# Supplementary Note: Sequence Changes in an 84-Residue Minibinder Against a JAB Domain-Containing Protein

## The two sequences and the site

The target was a JAB domain-containing protein, possibly shown as a single domain of the full protein. Its sequence was: MEDMNNHALRDYPLEACGVILKDFTYEPCKNLSNYPKETFILDPAVFIKYDEQIWGIFHSHPGSDQPIPSQDDKVSAAFQEYKFLVGFNMKFFIYWMDEKVDALKFEPFEERHCIVNN

The binder was a minibinder of 84 residues, and its starting sequence was: MAEKFKITEKNAKKNRGNFYWVNLAEALERVENGEVPDEESDSIADIFAILFKKMSDEEKEILARIVERYLKRYNKQEKKIKKR

Structure prediction before any mutation:
């Protein structure tokens, strides 16, 4: 979490983004968005480099006291297989598509969420 | 306890134009067809098309396979939503 938080603080007031690998290391990525204060776009090269190694996707909500995923964040995540983290200032939410209940779930992020399917 | 958010046909349609993997697929198709990307465009597909000019054919082939995987997931989810 410190690496993601440091990246978010460094890029403030722009949205920071990156990938979380299955060993739970953080790889910061360049935000390719032309509107980086409000949106993020990952460089597709990261998916080539780390194919089948990505556990989750991170982006920051710069300056947010409660970095809850937006509706756009939730809708986008419902079509993807990753866990998603959104955070700022050491506060994080996790969100993901739960196929068993056919719903996008979100809650404060905790260490117990760091599970690769065994 | 996690909160739940249901995806509706309406919000899925509204977001399709911003969906990462759909735009990536469109950009790959445009580059394969010889279209020249607009370097001044704000569109996500043009951003990706500019990047693809720098990629090797092998890298683009790998990415195309990854994109196909995620488009299958997208189509499956969209179909499920329509049945609700």
């Amino acid at each position: 979490m410190e690496d993601m938080n440091n990246h978010a603080l460094r890029d403030y007031p722009l949205e920071a983004c990156g990938v979380i690998l299955k060993d739970f290391t953080y790889e910061p990525c360049k935000n390719l968005s032309n509107y980086p204060k409000e949106t993020f776009i990952l460089d597709p090269a990261v998916f080539i480099k780390y194919d089948e190694q990505i556990w989750g996707i991170f982006h920051s909500h710069p300056g947010s006291d409660q970095p809850i995923p937006s509706q756009d964040d939730k809708v986008s995540a419902a079509f993807q297989e990753y866990k998603f983290l959104v955070g700022f200032n050491m506060k994080f939410f996790i969100y993901w598509m739960d196929e068993k209940v056919d719903a996008l779930k979100f809650e404060p992020f905790e260490e117990r969420h760091c599970i690769v399917n065994n | 306890m996690a909160e739940k958010f249901k995806i509706t046909e309406k919000n899925a349609k509204k977001n399709r134009g911003n969906f990462y993997w759909v735009n990536l697929a469109e950009a790959l198709e445009r580059v394969e067809n010889g279209e020249v990307p607009d370097e001044e465009s704000d569109s996500i597909a043009d951003i990706f098309a500019i990047l693809f000019k720098k990629m090797s054919d092998e890298e683009k082939e790998i990415l195309a396979r990854i994109v196909e995987r995620y488009l299958k997931r997208y189509n499956k989810q969209e179909k499920k939503i329509k049945k609700r």

The structures and the binding outcomes below were all computed by models; none was measured.

The starting binder met the target in three places. Its first strand paired, backbone to backbone, with target Leu104 and Phe106. Its first helix and the flanking loops faced the target helix around Val75, Ala78 and Phe79. Its second and third helices covered a nonpolar patch formed by target Ile41, Leu42, Pro44, Phe47 and Ile48. The long fourth helix ran from that patch past Phe79 to the acidic residues Glu99 and Asp102. Each design below was compared with the baseline, meaning the best design up to that point.

## Strand edge, helix 3 and the fourth helix

The first design combined K4Y, F19N and R69S. It was predicted to bind far more weakly, and the baseline was kept. In the baseline, Lys4 lay on target Ala103 and Lys105, Phe19 covered Phe79 and Gln80, and Arg69 formed a salt bridge with Asp51. The model could not place the new design reliably, so its contacts cannot be compared. Losing an aromatic ring and a positive charge together may have contributed, but no single mutation can be blamed.

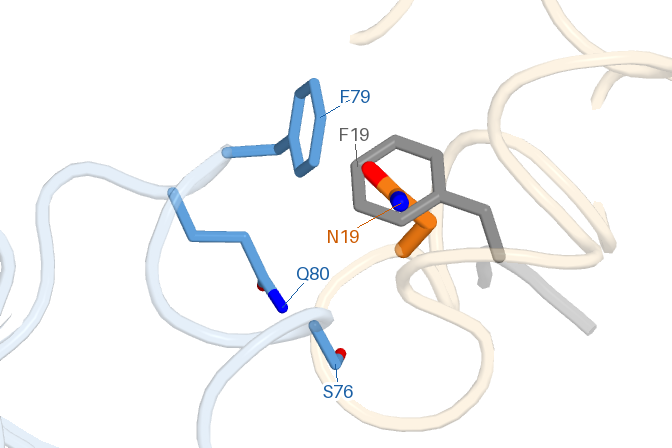
Close-up of F19N, with the variant laid onto the earlier design's pose, showing the old side chain in gray, the new one in orange and target Ser76, Phe79 and Gln80 in blue. These views use one predicted model apiece and draw its polar contacts as dashes; only those that persist from model to model count as bonds in the text.

The next design carried F48P alone, in helix 3. The mutation was predicted to be damaging and was not kept. Phe48 had packed against target Ile41 and Pro44, whereas Pro48 held no lasting contact, and the hydrogen bond from binder Asp42 to target Tyr35 also disappeared. Proline is smaller than phenylalanine and fits poorly within a helix, which probably explains the loss.

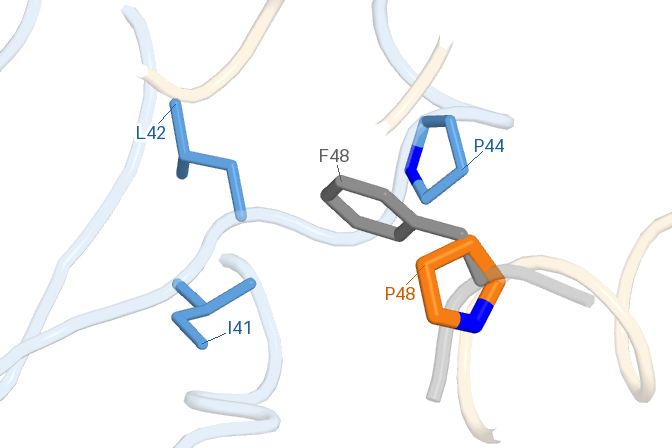
Close-up of F48P with target Ile41, Leu42 and Pro44.

R73Y, in helix 4, was then tested by itself. Predicted affinity was essentially unchanged, and the baseline stayed in place. Arg73 had formed a salt bridge with target Glu99 and a hydrogen bond to the backbone of Gln80. Tyr73 gave these up but hydrogen-bonded to Glu99 and added contact with Phe79. The new aromatic contact may have offset the lost charge pairing.

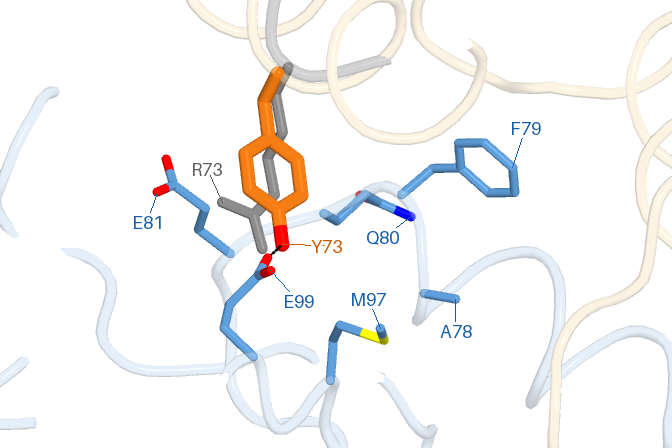
Close-up of R73Y with target Ala78, Phe79, Gln80, Glu81, Met97 and Glu99.

Another design paired I7L with E59S. The pair was predicted to destabilize the complex severely, and neither mutation was retained. Ile7 had rested on target Val75, Ala78 and Phe79, while Glu59 had only marginal contact with Ile48. Both changes look modest, and with no reliable placement of the variant, the contacts do not explain so large a loss.

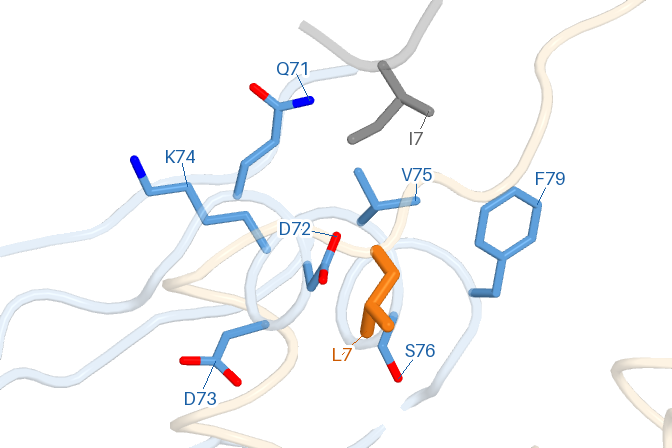
Close-up of I7L, with the variant laid onto the earlier design's pose, alongside target Gln71, Asp72, Asp73, Lys74, Val75, Ser76 and Phe79.

## Helix 4 beside target Phe79

E78F was the only mutation in the following design. It was predicted to be advantageous and became part of the baseline. Glu78 had hardly met target Phe79, whereas Phe78 packed against it. Elsewhere, Asn15 gained a hydrogen bond to Ser76 and Leu51 reached Leu32, while Lys80 lost its salt bridge with Glu99. An aromatic side chain plausibly suits the nonpolar Phe79 better than a charged one.

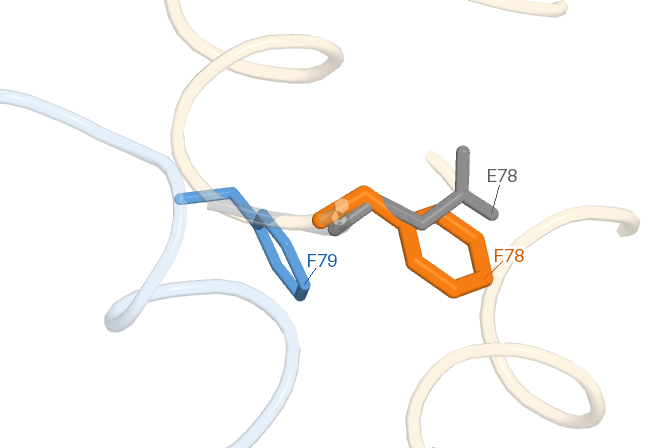
Close-up of E78F with target Phe79.

L63E and Q77N were introduced together in the same helix. The combination was predicted to bind much worse, so the baseline did not change. Leu63 had packed on target Pro44 and Ile48, and Gln77 on Phe79. The variant's position could not be predicted with confidence. A negative charge at position 63 would sit poorly against a nonpolar patch, although the share due to Q77N is unknown.

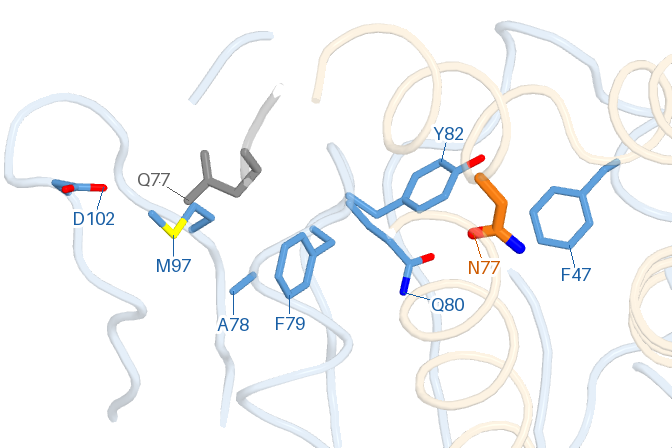
Close-up of Q77N, with the variant laid onto the earlier design's pose, near target Phe47, Ala78, Phe79, Gln80, Tyr82, Met97 and Asp102.

## First helix, first strand and the nonpolar patch

N11W placed a large side chain on the first helix. Predicted affinity decreased sharply, and Asn11 was retained. Trp11 kept the contact with target Val75 and added Ala78, but binder Phe5 lost its contacts with Gln71, Lys74 and Val75. The likely problem was bulk, with the larger ring displacing its neighbor.

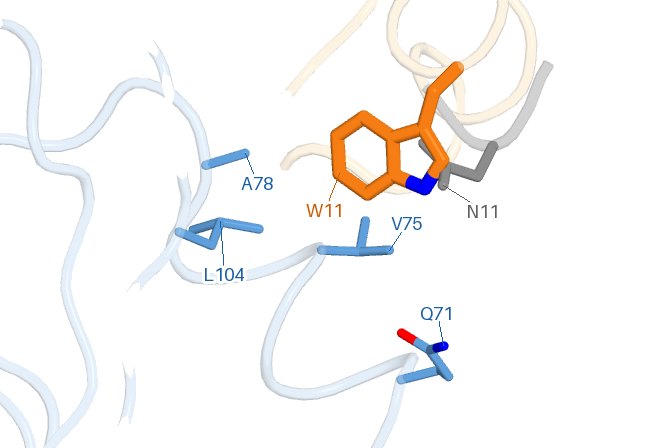
Close-up of N11W with target Gln71, Val75, Ala78 and Leu104.

F5Y and F78Y added a hydroxyl group to each of two aromatic side chains. Together they were predicted to be tolerated, with no clear change, and were not carried forward. Tyr5 kept its contacts with target Gln71, Lys74 and Leu104 and its backbone pairing with Leu104, losing only Val75. Tyr78 still packed on Phe79. Keeping both aromatic rings probably preserved most of the interface.

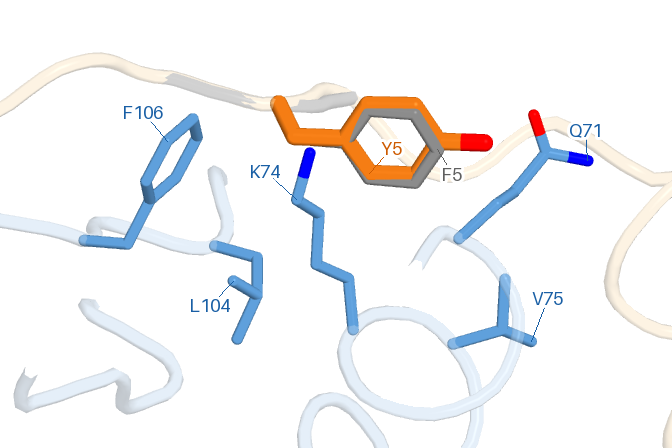
Close-up of F5Y, from the design with F78Y, showing target Gln71, Lys74, Val75, Leu104 and Phe106.

F5Y appeared again, now with F19L and L51F. This design was predicted to bind worse, and the baseline stood. Tyr5 again lost Val75, Leu19 lost Gln80, and Phe51 kept Leu32 but lost Pro44. Contacts from Ile7 to Phe79 and from Asn11 to Val75 also vanished, as did Asn15's hydrogen bond to Ser76. Several small losses may have added up, but their separate effects are unresolved.

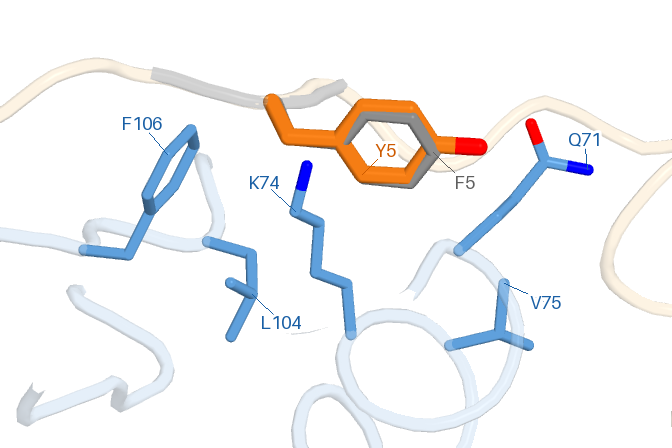
Close-up of F5Y, from the design with F19L and L51F, showing target Gln71, Lys74, Val75, Leu104 and Phe106.

A2M, N11G and Y20F were combined next. The complex was predicted to be strongly destabilized, and all three were set aside. Met2 lost the backbone hydrogen bond to target Glu107, and Gly11 no longer touched Val75. Phe20 stayed in the nonpolar patch and reached Pro44, but without tyrosine's hydroxyl it could not keep the hydrogen bond to the backbone of Leu42. Phe5 and Ile7 lost contacts too, so the damage cannot be assigned to one position.

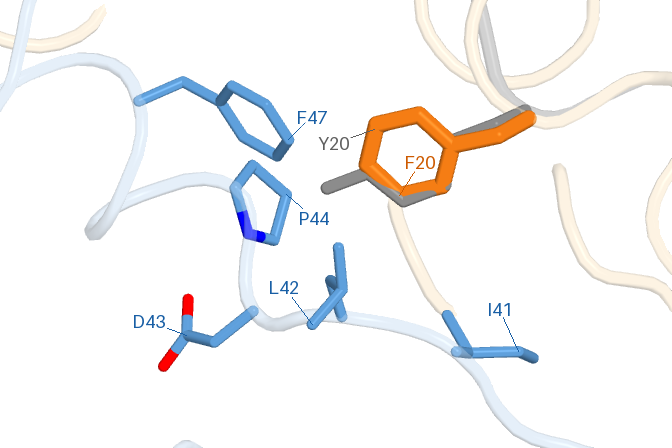
Close-up of Y20F with target Ile41, Leu42, Asp43, Pro44 and Phe47.

## Leu51, the chain end and the middle loop

The next design contained F19L, L51M and R84H. It was predicted to bind more weakly and was not adopted. Leu19 lost steady contact with the target, Met51 kept Leu32 but not Pro44, and His84 had little of Arg84's salt bridge with Asp102. Asn15 exchanged its hydrogen bond to Ser76 for one to Asp72, and Ile62 gained Ile48. Reduced aromatic and charged contact is a reasonable explanation, though not a separable one.

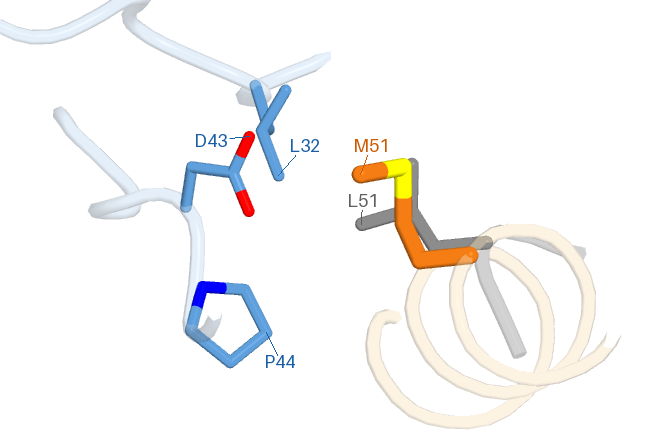
Close-up of L51M, from the design with F19L and R84H, showing target Leu32, Asp43 and Pro44.

K4E and K80P changed two lysines, one in the first strand and one in helix 4. Predicted affinity fell steeply, and both lysines were kept. Glu4 still lay on target Ala103 and Lys105 and formed a salt bridge with Lys105. Pro80 lost even the weak contact Lys80 had with Glu99, and contacts from Phe19 and Arg73 thinned. Proline within a helix is the more likely culprit, but the pair was not separated here.

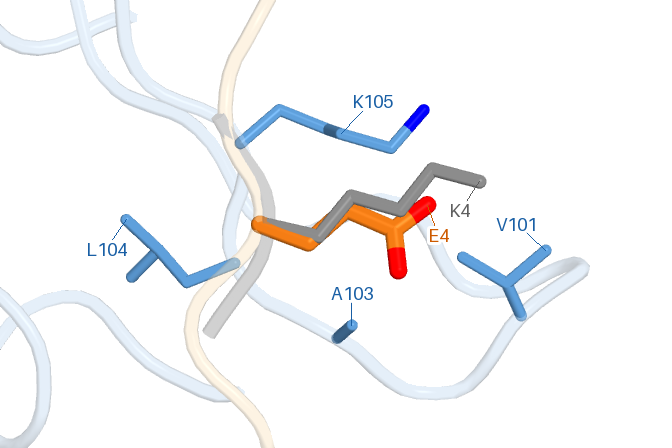
Close-up of K4E, from the design with K80P, showing target Val101, Ala103, Leu104 and Lys105.

S41E, D42E and F52L altered the middle loop and helix 3. Together they were predicted to be highly damaging, and none was kept. The whole binder shifted. Asp42 had hydrogen-bonded to target Tyr35, but Glu42 did not touch the target, and neither did Glu41 or Leu52. The strand's backbone bonds to Phe106 and Glu107 were lost, while Lys14 and Arg16 found new partners elsewhere on the target. The contacts show the displacement but not which mutation caused it.

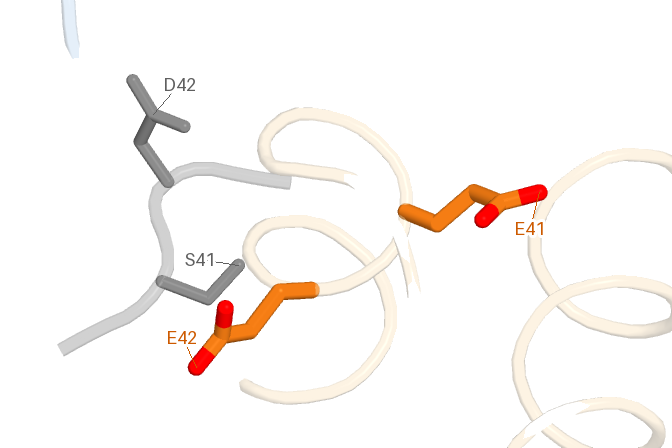
Close-up of S41E and D42E, with the old binder laid onto the new pose and no target residue close enough to be drawn.

N11L and L51M were then made together. They were predicted to leave binding about the same, and the baseline was unchanged. Leu11 kept target Val75 and added Gln71, while Met51 held Leu32 without Pro44. Ile47 gained Leu32, but Ile7, Asn15 and Phe19 each lost a contact. Both new side chains are nonpolar and moderate in size, which may explain why gains and losses roughly balanced.

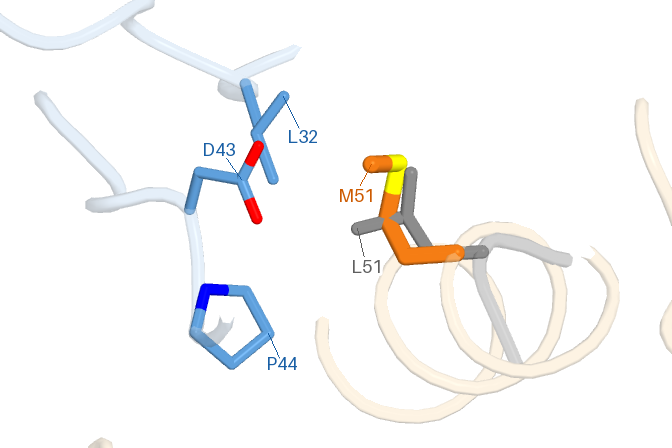
Close-up of L51M, from the design with N11L, showing target Leu32, Asp43 and Pro44.

## The paired strand and the acidic edge

E3R, F52L and R73F formed the next combination. It was predicted to bind more tightly, and all three entered the baseline. Arg3 preserved the backbone pairing with target Phe106, and Leu52 made no steady contact. Phe73 touched Phe79, Gln80, Glu81 and Glu99, while Lys76 and Lys80 formed salt bridges with Glu99. Aromatic contact with Phe79 may have helped, but the gain belongs to the set.

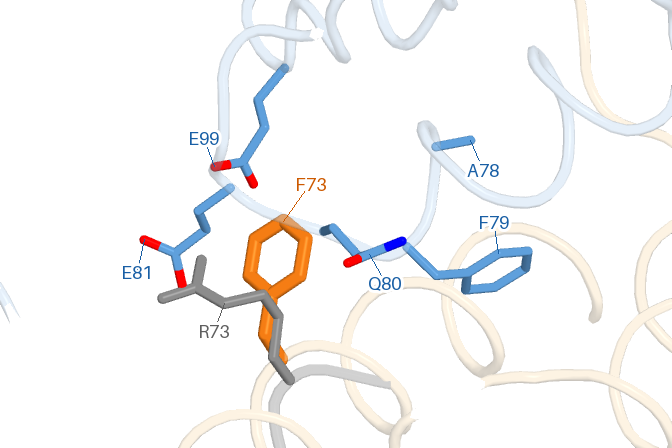
Close-up of R73F with target Ala78, Phe79, Gln80, Glu81 and Glu99.

K4E returned, this time with N11Q. The two were predicted to stabilize the complex, and both were carried forward. Glu4 retained its contacts with target Ala103 and Lys105 and added a salt bridge with Lys105. Gln11 stayed on Val75 but lost Asn11's hydrogen bond to Gln71. Lys6 gained a hydrogen bond to the backbone of Val101. Opposite charges at position 4 and Lys105 offer a likely reason, though N11Q may also have contributed.

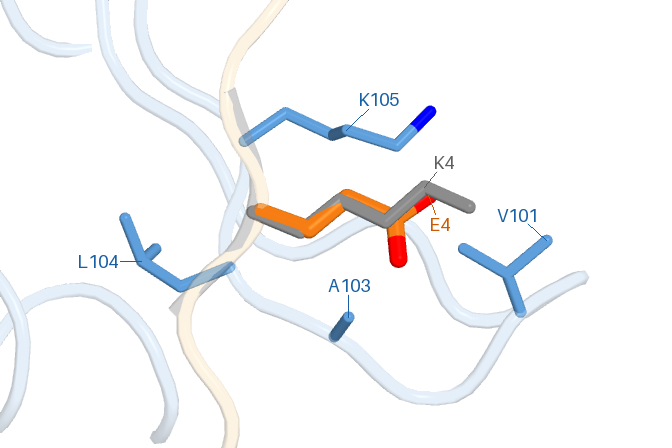
Close-up of K4E, from the design with N11Q, showing target Val101, Ala103, Leu104 and Lys105.

Y70K, F73R and Y74F all fell in helix 4. The trio was predicted to bind worse, and the baseline was retained. Lys70 formed a salt bridge with target Glu81 and kept a hydrogen bond to Tyr82, but no longer packed on that ring. Arg73 regained its salt bridge with Glu99 and lost contact with Phe79; Phe74 still packed there. Added charge pairing apparently did not make up for lost aromatic contact.

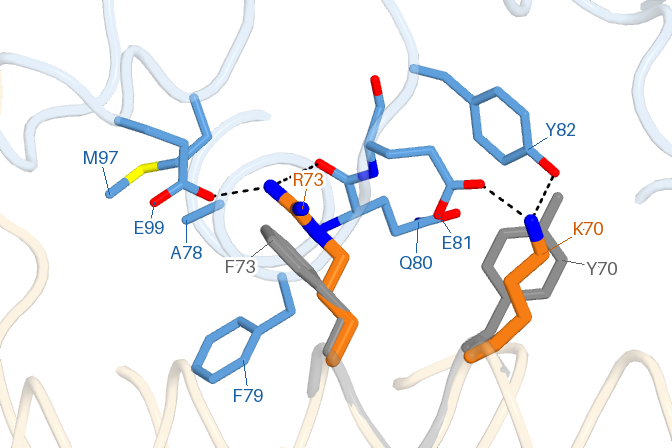
Close-up of Y70K and F73R with target Ala78, Phe79, Gln80, Glu81, Tyr82, Met97 and Glu99.

R3E was tested together with Y74F. Predicted affinity decreased, and neither mutation was kept. Glu3 maintained the backbone pairing and packing with target Phe106, and Phe74 remained on Phe79. Phe19 moved from Gln80 toward Val75, and Gln11 lost Val75. These modest shifts do not clearly explain the result.

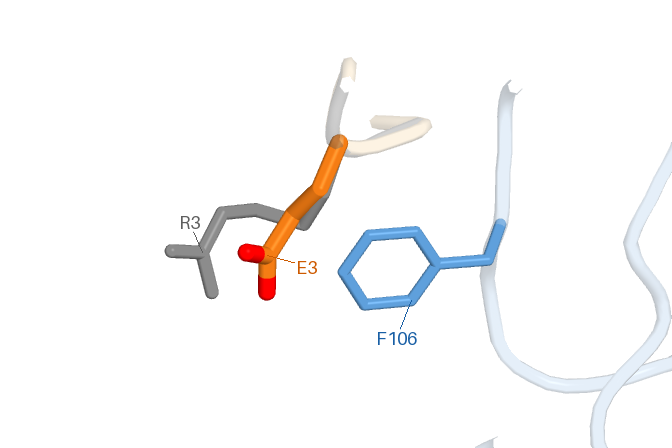
Close-up of R3E with target Phe106.

## The complete interface

The best design overall was therefore the last baseline, which differed from the start by E3R, K4E, N11Q, F52L, R73F and E78F. It was predicted to bind far more tightly than the starting design, and the model placed it with confidence. Its sequence was: MAREFKITEKQAKKNRGNFYWVNLAEALERVENGEVPDEESDSIADIFAILLKKMSDEEKEILARIVERYLKFYNKQFKKIKKR

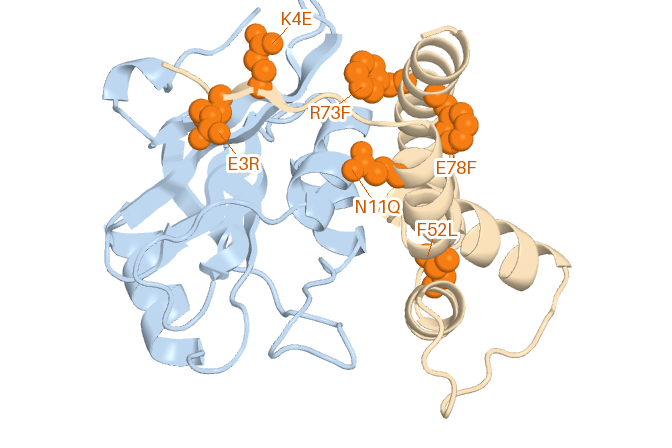
The whole final complex, with the target in pale blue, the binder in pale orange and the side chains that differ from the start as orange spheres.

## What this target wants from a binder

The predictions favor a first strand that keeps its backbone pairing with target Leu104 and Phe106. At position 4, glutamate can pair with Lys105; it appeared in one failed and one improved combination, so its benefit depends on context or partners. Arginine at position 3 was favored over glutamate, but only in combinations. Phenylalanine at position 5 is a sound choice, with tyrosine possibly tolerated.

Facing Val75, position 11 favors a side chain of moderate size. Glutamine and leucine appeared in acceptable combinations, whereas tryptophan alone was damaging.

Around Phe79, aromatic side chains are favored. Phenylalanine at position 78 has the clearest support, because E78F was tested alone. Phenylalanine at position 73 also looks useful, though its gain was shared, and tyrosine there was neutral in an earlier baseline. Replacements of Phe19 appeared only in weaker combinations, so keeping it is prudent.

The patch of Ile41, Pro44 and Ile48 calls for nonpolar side chains. Phe48 should stay, and Leu63 probably should too. Tyr20 adds a hydrogen bond to the backbone of Leu42 that phenylalanine cannot supply. Near the acidic Glu99, lysines at positions 76 and 80 are suitable partners.

The predictions advise against proline in the binding helices, excess bulk at position 11, and, more tentatively, negative charge against the nonpolar patch or changes to the loop around Asp42.